Designing a minibinder against dynein light chain

The target is dynein light chain from Mesangiospermae: MLEGKALIEDTDMPVKMQIQAMSYASQALDLYDVLDCKSIAAHIKKEFDKKYGGGWQCVVGSNFGCFFTHTKGTFIFFTLETLNFLIFKGASSP

The starting minibinder is: SFYKSENELEVPADMSEEELERYVRELAIANGAKDVEYSIEMVKQLKRSMRAAGAKRFGVAFEDGELIMYQVN

Backbone model:
């Protein structure tokens, strides 16, 4: 785990949830190659769904913008190692 | 082909939203997506996010009916 390396770019999550997001991202990087963004994103989404209920999305990549609409209090965009991570709960249909 | 497997697309970020919607709908239906219209909306937002950052390609997959989104290269 690369503690202290995560940099939060933007968030409206409670601090405890922010810490969990960075922890799941670090866990995913221990399991998967940094080039395997699909597996990393799937891992983080599944862990969030288990812990906080369904409907979570995770986007992983080296460069992308934040153009997602989200449910209040469910959004985080951060970097860890060479990757950006976006975790949120979509705001469209219930 | 844009299909990387029966459950996965990899597409250029500059694909038109109309063409992207068609591919995502086909993929979602074929893979038992829980909410096809929600999935299409999320992938359109992904495209806009990738275009804004200058990313070239992105991926969309369905695993157990759940949408997975990620950047390629």
């Amino acid at each position: 785990m690369l503690e202290g390396k995560a940099l939060i770019e933007d968030t409206d999550m409670p601090v405890k949830m922010q810490i969990q997001a960075m922890s799941y991202a670090s866990q995913a990087l221990d399991l998967y190659d940094v080039l395997d963004c699909k597996s990393i994103a799937a891992h983080i989404k599944k862990e969030f769904d288990k812990k906080y209920g369904g409907g979570w999305q995770c986007v992983v990549g080296s460069n992308f913008g934040c153009f997602f609409t989200h449910t209040k209090g469910t959004f985080i965009f951060f970097t860890l190692e060479t990757l950006n991570f976006l975790i949120f709960k979509g705001a469209s249909s219930p | 082909s844009f299909y990387k497997s029966e459950n996965e697309l990899e597409v250029p970020a500059d694909m038109s939203e109309e063409e992207l919607e068609r591919y995502v709908r086909e993929l979602a239906i074929a893979n038992g997506a829980k909410d096809v219209e929600y999935s299409i909306e999320m992938v359109k937002q992904l495209k806009r996010s990738m275009r804004a950052a200058g990313a070239k390609r992105f991926g969309v997959a369905f695993e157990d009916g759940e949408l997975i989104m990620y950047q390629v290269n």

All structures and outcomes here come from computation, not from laboratory measurement.

Problem. Binder Ser49, in the second helix, hydrogen-bonds to the backbone of target Gly65 and Phe67. Is p.Ser49Met predicted to improve on the starting design, our first reference?

Solution. No, it is a step backward. Methionine spreads across target Phe64 through Phe68 and reaches Leu86, but serine's hydrogen bonds disappear. The added nonpolar contact apparently cannot replace them.

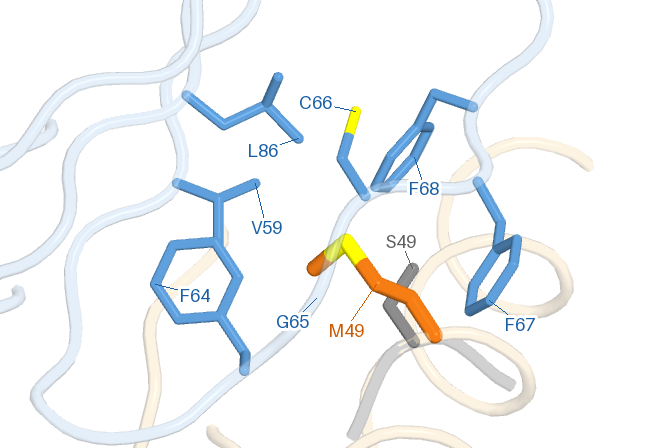
The p.Ser49Met site, with the old side chain gray, the new one orange and target residues, including Phe64 through Phe68, blue. Each close-up shows one of several predicted models, with close polar atoms joined by dashes; only those that persist from model to model count as bonds in the text.

Problem. Binder Ile68, in the third strand, rests against target Ala42 and Lys45. What's the verdict on p.Ile68Thr?

Solution. Unfavourable, with much weaker predicted binding. The mutant cannot be placed reliably on the target. Threonine is smaller and more polar, so it probably covers this part of the target helix poorly.

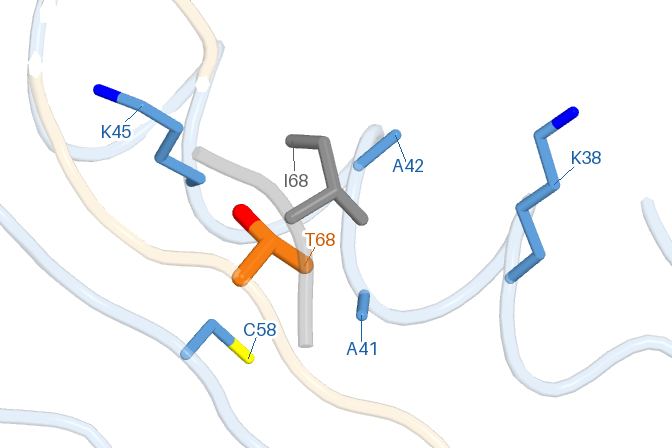
The p.Ile68Thr site beside target Ala41, Ala42 and Lys45.

Problem. Binder Tyr3 lies in a loop and makes no lasting contact with the target. Does p.Tyr3Phe help, hurt or do nothing?

Solution. It helps predicted binding, and this mutant becomes the reference. Phenylalanine, which lacks tyrosine's hydroxyl, makes no lasting contact either, so the interface does not explain the gain.

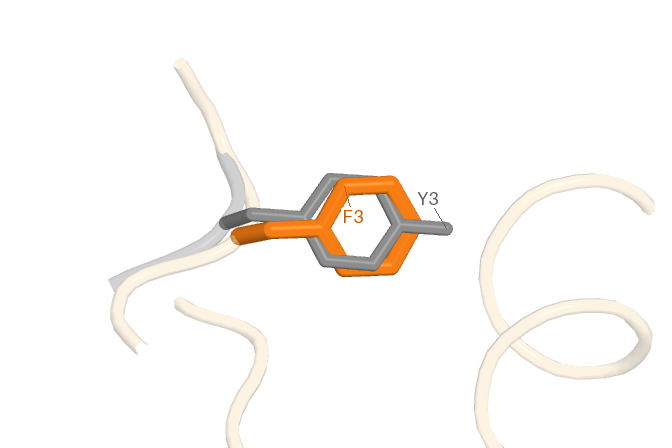
The p.Tyr3Phe site, with no target residue near enough to draw.

Problem. Next door, binder Phe2 also has no regular partner on the target. What verdict would you give p.Phe2Leu?

Solution. Unfavourable; predicted binding goes down. Leucine finds no partner, while binder Tyr38 loses a hydrogen bond to the backbone of target Gly90. How the loop would cause that is unclear.

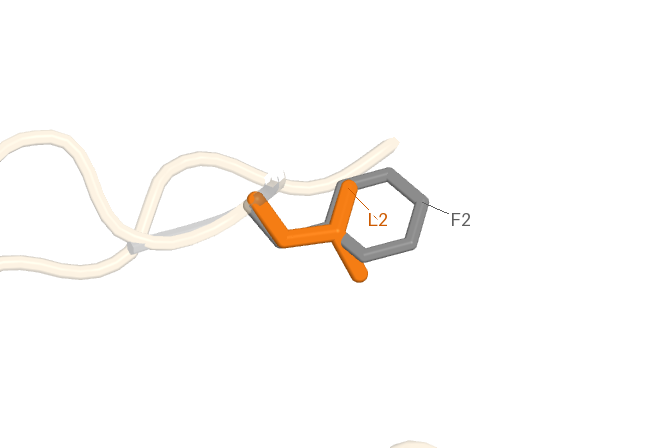
The p.Phe2Leu site, with no target residue in drawing range.

Problem. Binder Leu46, in the second helix, nestles against target Val59 and Phe68. Will p.Leu46Tyr let the binder engage more strongly?

Solution. No, far less strongly in the model. Tyrosine keeps target Val59 but trades Phe68 for Phe64 and Cys66, and binder Gln45 loses its hydrogen bonds to target Thr69. The larger, polar-tipped ring probably disturbs how the helix sits on this hydrophobic patch.

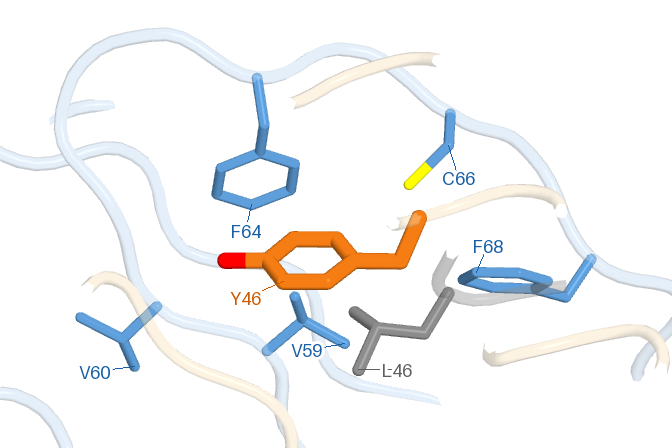
The p.Leu46Tyr site among target Val59, Phe64, Cys66 and Phe68.

Problem. Binder Gln45, in the second helix, touches target Phe68 and hydrogen-bonds to Thr69. Binder Glu63, in the second strand, forms a salt bridge with target Lys46. Is p.Gln45Glu/p.Glu63Asp an improvement over the reference?

Solution. No, it is predicted to be a large step backward. Glu45 only grazes target Phe67 and Phe68, Asp63 meets target Lys45 instead of Lys46, and binder Ser49 loses hydrogen bonds. A charge beside aromatic rings may be costly, but either substitution could be responsible.

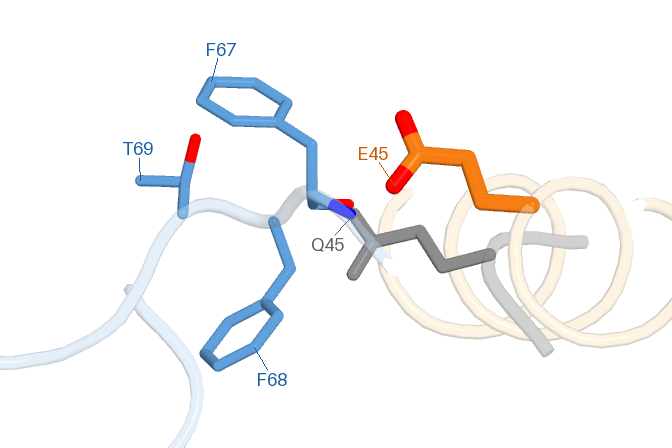
The p.Gln45Glu site with target Phe67, Phe68 and Thr69.

Problem. Recall that binder Ser49 bonds to the backbone of target Gly65 and Phe67, and binder Glu63 pairs with target Lys46. What's the verdict on p.Ser49Asp/p.Glu63Asp?

Solution. Unfavourable, with far weaker computed binding. Asp49 keeps the bond to target Phe67 but loses Gly65, while Asp63 preserves the salt bridge. That casts suspicion on placing a charge against the target backbone, though neither substitution is tested alone.

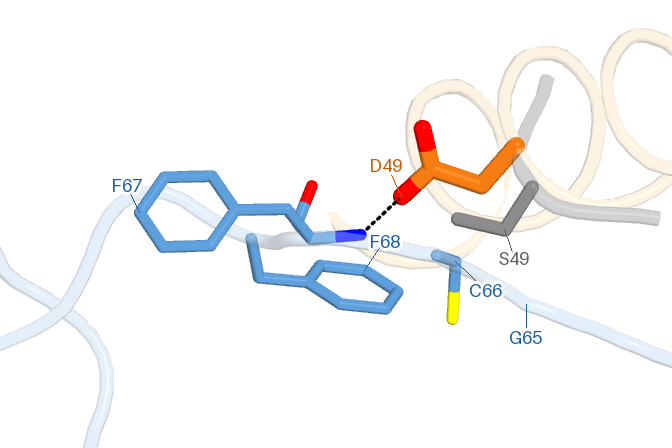
The p.Ser49Asp site along target Gly65 through Phe68.

Problem. Binder Ala61, in the second strand, just brushes target Lys38. How would you rate p.Ala61Arg: helpful, harmful or neutral?

Solution. Very harmful to predicted binding, and no dependable arrangement of the complex emerges. A long, positive arginine would plausibly crowd this spot and repel the target lysine.

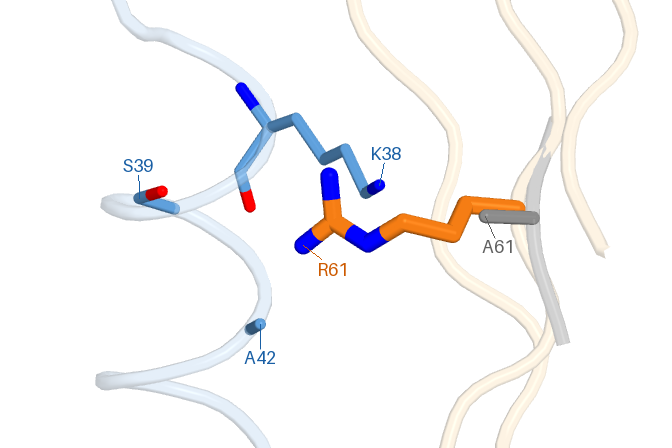
The p.Ala61Arg mutant laid onto the reference pose, near target Lys38, Ser39 and Ala42.

Problem. Binder Glu8, in the first strand, makes a salt bridge with target Lys38, while binder Gln45 contacts target Phe68 and Thr69. What verdict would you give p.Glu8His/p.Gln45Leu?

Solution. Unfavourable; modelled binding falls sharply. His8 touches target Lys38 without a salt bridge, Leu45 has no consistent contact, and binder Ser49 loses hydrogen bonds. Both substitutions remove polar links, so both may contribute.

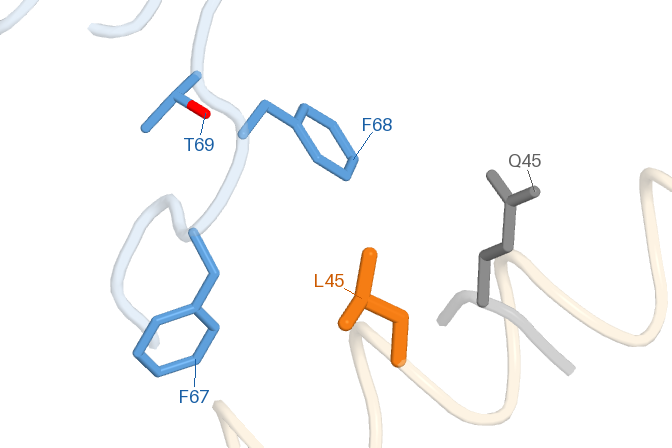
The p.Gln45Leu site with target Phe67, Phe68 and Thr69.

Problem. Binder Ala52, in the second helix, touches target Phe67. Binder Gln71, in the third strand, hydrogen-bonds to target Val60, Ser62 and Asn63. Will p.Ala52Phe/p.Gln71His make the binder hold more strongly?

Solution. No, less strongly by prediction. Phe52 still touches target Phe67, and His71 keeps the bonds to target Val60 and Ser62 but not those to Asn63. Binder Ser49 also loses its bond to target Phe67. Histidine may fit this polar loop less well, although the added bulk at position 52 could matter too.

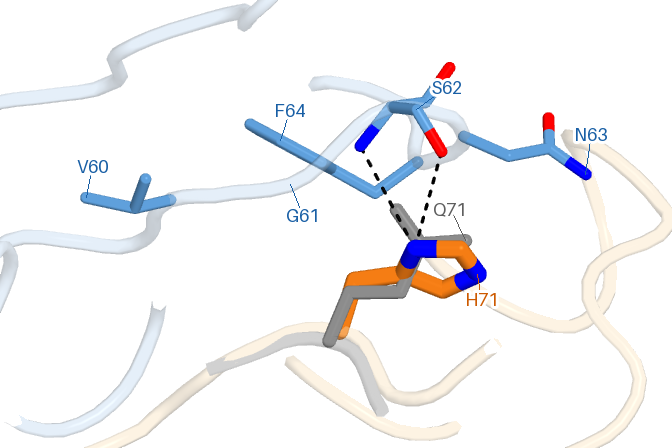
The p.Gln71His site along target Val60 through Phe64.

Problem. Binder Glu66, in the third strand, pairs with target Lys45 but also lies near the negative Asp49. Binder Gln71 bonds to target Val60, Ser62 and Asn63. Does p.Glu66Ser/p.Gln71Trp improve on the reference?

Solution. No, it is a major predicted setback, and the mutant has no trustworthy placement. Tryptophan may be too bulky for glutamine's site, but its effect cannot be separated from that of serine.

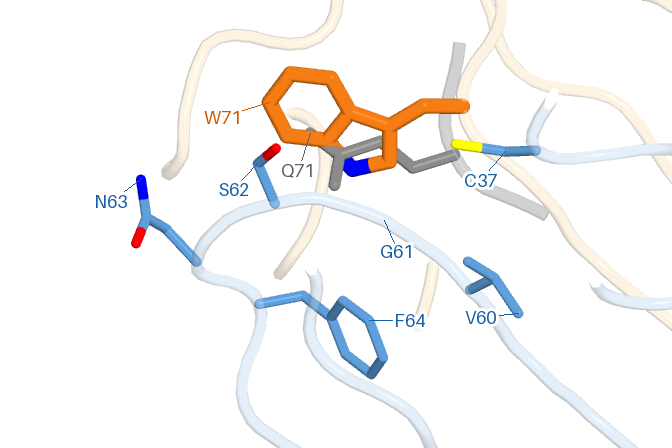
The p.Gln71Trp site with target Cys37 and Val60 through Phe64.

Problem. Now take binder Glu66 alone, with its salt bridge to target Lys45 and its closeness to target Asp49. What's the verdict on p.Glu66Gly?

Solution. Favourable: predicted binding improves, and this becomes the reference, with Phe3 retained. Glycine only skims target Lys45, Trp56 and Gln57, but the binder shifts. Its Asp35 gains hydrogen bonds to target Ser92 and Ser93, while its Gln45 loses those to target Thr69. Removing bulk and a repulsive charge may allow a better overall fit, worth more than the salt bridge.

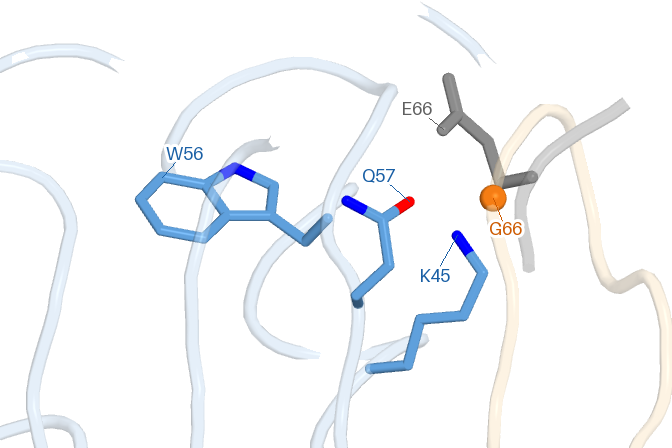
The p.Glu66Gly site, with the old binder laid onto the new pose, near target Lys45, Trp56 and Gln57.

Problem. Binder loop residue Lys34 now touches target Ser93, and binder Ile68 covers target Ala41, Ala42 and Lys45. Does p.Lys34Glu/p.Ile68Val help, hurt or do nothing?

Solution. It hurts predicted binding badly. Val68 retains only target Ala41, Glu34 scarcely reaches target Gly55, and binder Asp35 loses its new hydrogen bonds. As with threonine, a smaller residue at position 68 may underfill the site, though the charge reversal could share the blame.

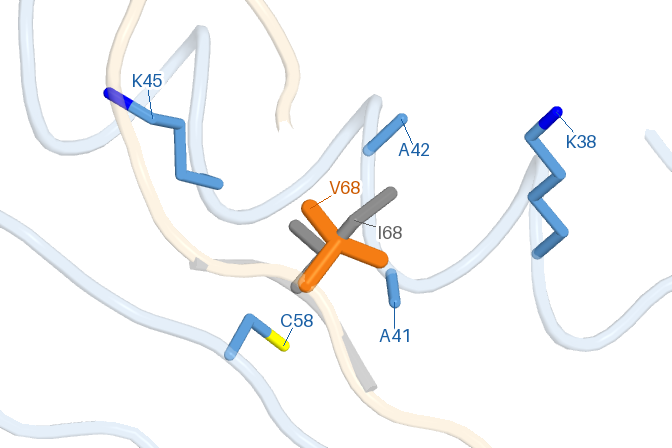
The p.Ile68Val site beside target Ala41, Ala42 and Lys45.

Problem. Neither binder Ser5, in a loop, nor binder Val43, in the second helix, keeps contact with the target. What verdict would you give p.Ser5Gly/p.Val43Ala?

Solution. Favourable; computed binding goes up, and both substitutions join the reference. Neither new residue settles against the target, though binder Gln71 gains a hydrogen bond and packing with target Asn63. The effect seems indirect and cannot be assigned to one substitution.

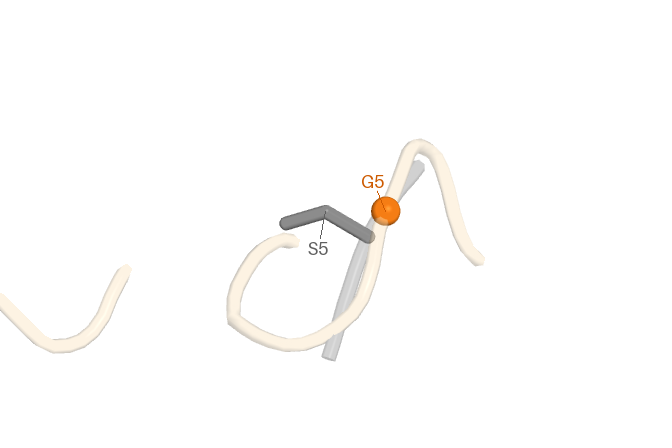
The p.Ser5Gly site, with no target residue close enough to show.

Problem. Binder Ser49 now bonds to the backbone of target Gly65 and touches Cys66, while binder Gly66 lightly meets target Lys45, Trp56 and Gln57. Will p.Ser49Tyr/p.Gly66Asp let the binder engage more strongly?

Solution. No, much less strongly in the model, which finds no convincing complex. Tyrosine may crowd serine's site, and aspartate may restore the repulsion from target Asp49, but there are no reliable contacts to check either idea.

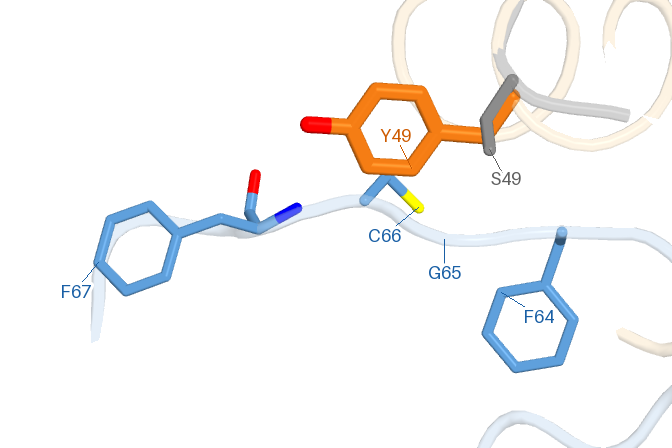
The mutant carrying p.Ser49Tyr laid onto the reference pose, by target Phe64 through Phe67.

Problem. Binder Met69, in the third strand, pairs its backbone with target Cys58 and Val60 and lies against Val59 and Phe68. Binder Gly66 still just skims the surface around target Lys45. Is p.Gly66Glu/p.Met69Phe an improvement?

Solution. No, predicted binding takes a long step backward. Phe69 keeps the backbone pairing and target Val59 but loses Phe68. Glu66 touches target Lys45 and Gly55 and bonds to Gln57, while binder Lys34 lets go of target Ser93 and Pro94. Restoring glutamate probably undoes the earlier gain, and the rigid ring may add a cost.

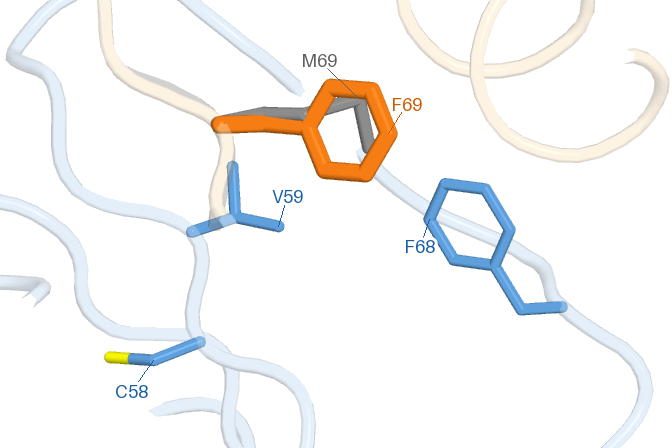
The p.Met69Phe site with target Cys58, Val59 and Phe68.

Problem. Binder Ala33, in a loop, makes only glancing contact with target Pro94. How would you rate p.Ala33Leu: helpful, harmful or neutral?

Solution. Very harmful to modelled binding. Leucine finds no stable partner, and binder Lys34 and Asp35 lose their backbone bonds to target Pro94 and Ser93. The larger side chain probably displaces the loop from the target's tail.

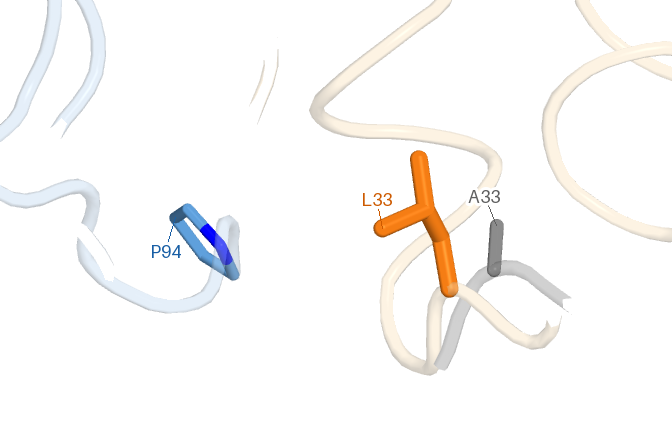
The p.Ala33Leu site with target Pro94.

The best design carries p.Tyr3Phe/p.Ser5Gly/p.Val43Ala/p.Glu66Gly and is predicted to bind far better than the start, in a confidently modelled complex. Its sequence is: SFFKGENELEVPADMSEEELERYVRELAIANGAKDVEYSIEMAKQLKRSMRAAGAKRFGVAFEDGGLIMYQVN

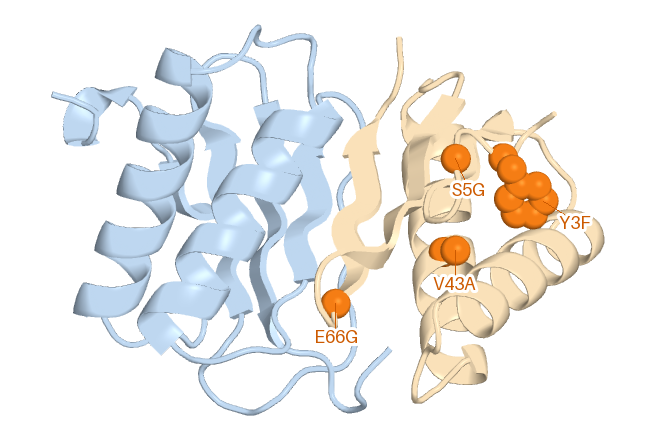
The final complex, with the target pale blue, the binder pale orange and side chains that differ from the start as orange spheres.

What, then, does this target want? The predictions favour a binder strand whose Leu67, Met69 and Gln71 pair with the backbone of target Cys58 and Val60. Along it, they favour a full-sized hydrophobic Ile68 against the target helix, a flexible Met69 on target Val59 and Phe68, and a hydrogen-bonding Gln71 at target Ser62 and Asn63. From the binder's helix, nonpolar Met42, Leu46 and Met50 cover the patch around target Phe64, Phe68 and Phe88, alongside an uncharged Gln45 and a small Ser49 that bonds to the target backbone. At the edges, binder Glu8 pairs with target Lys38, and binder Lys34, Asp35 and Tyr38 hold the target's tail.

The predictions also favour small residues at binder positions 33, 61 and 66, even at the price of a salt bridge at 66. They argue against extra bulk at binder positions 46 and 49, a small polar residue at 68, and a long positive side chain near target Lys38. The preferences at binder positions 8, 34, 45, 69 and 71 are less certain because they rest on paired substitutions. Residues with no lasting target contact also deserve attention, since changing them moves predicted binding in both directions.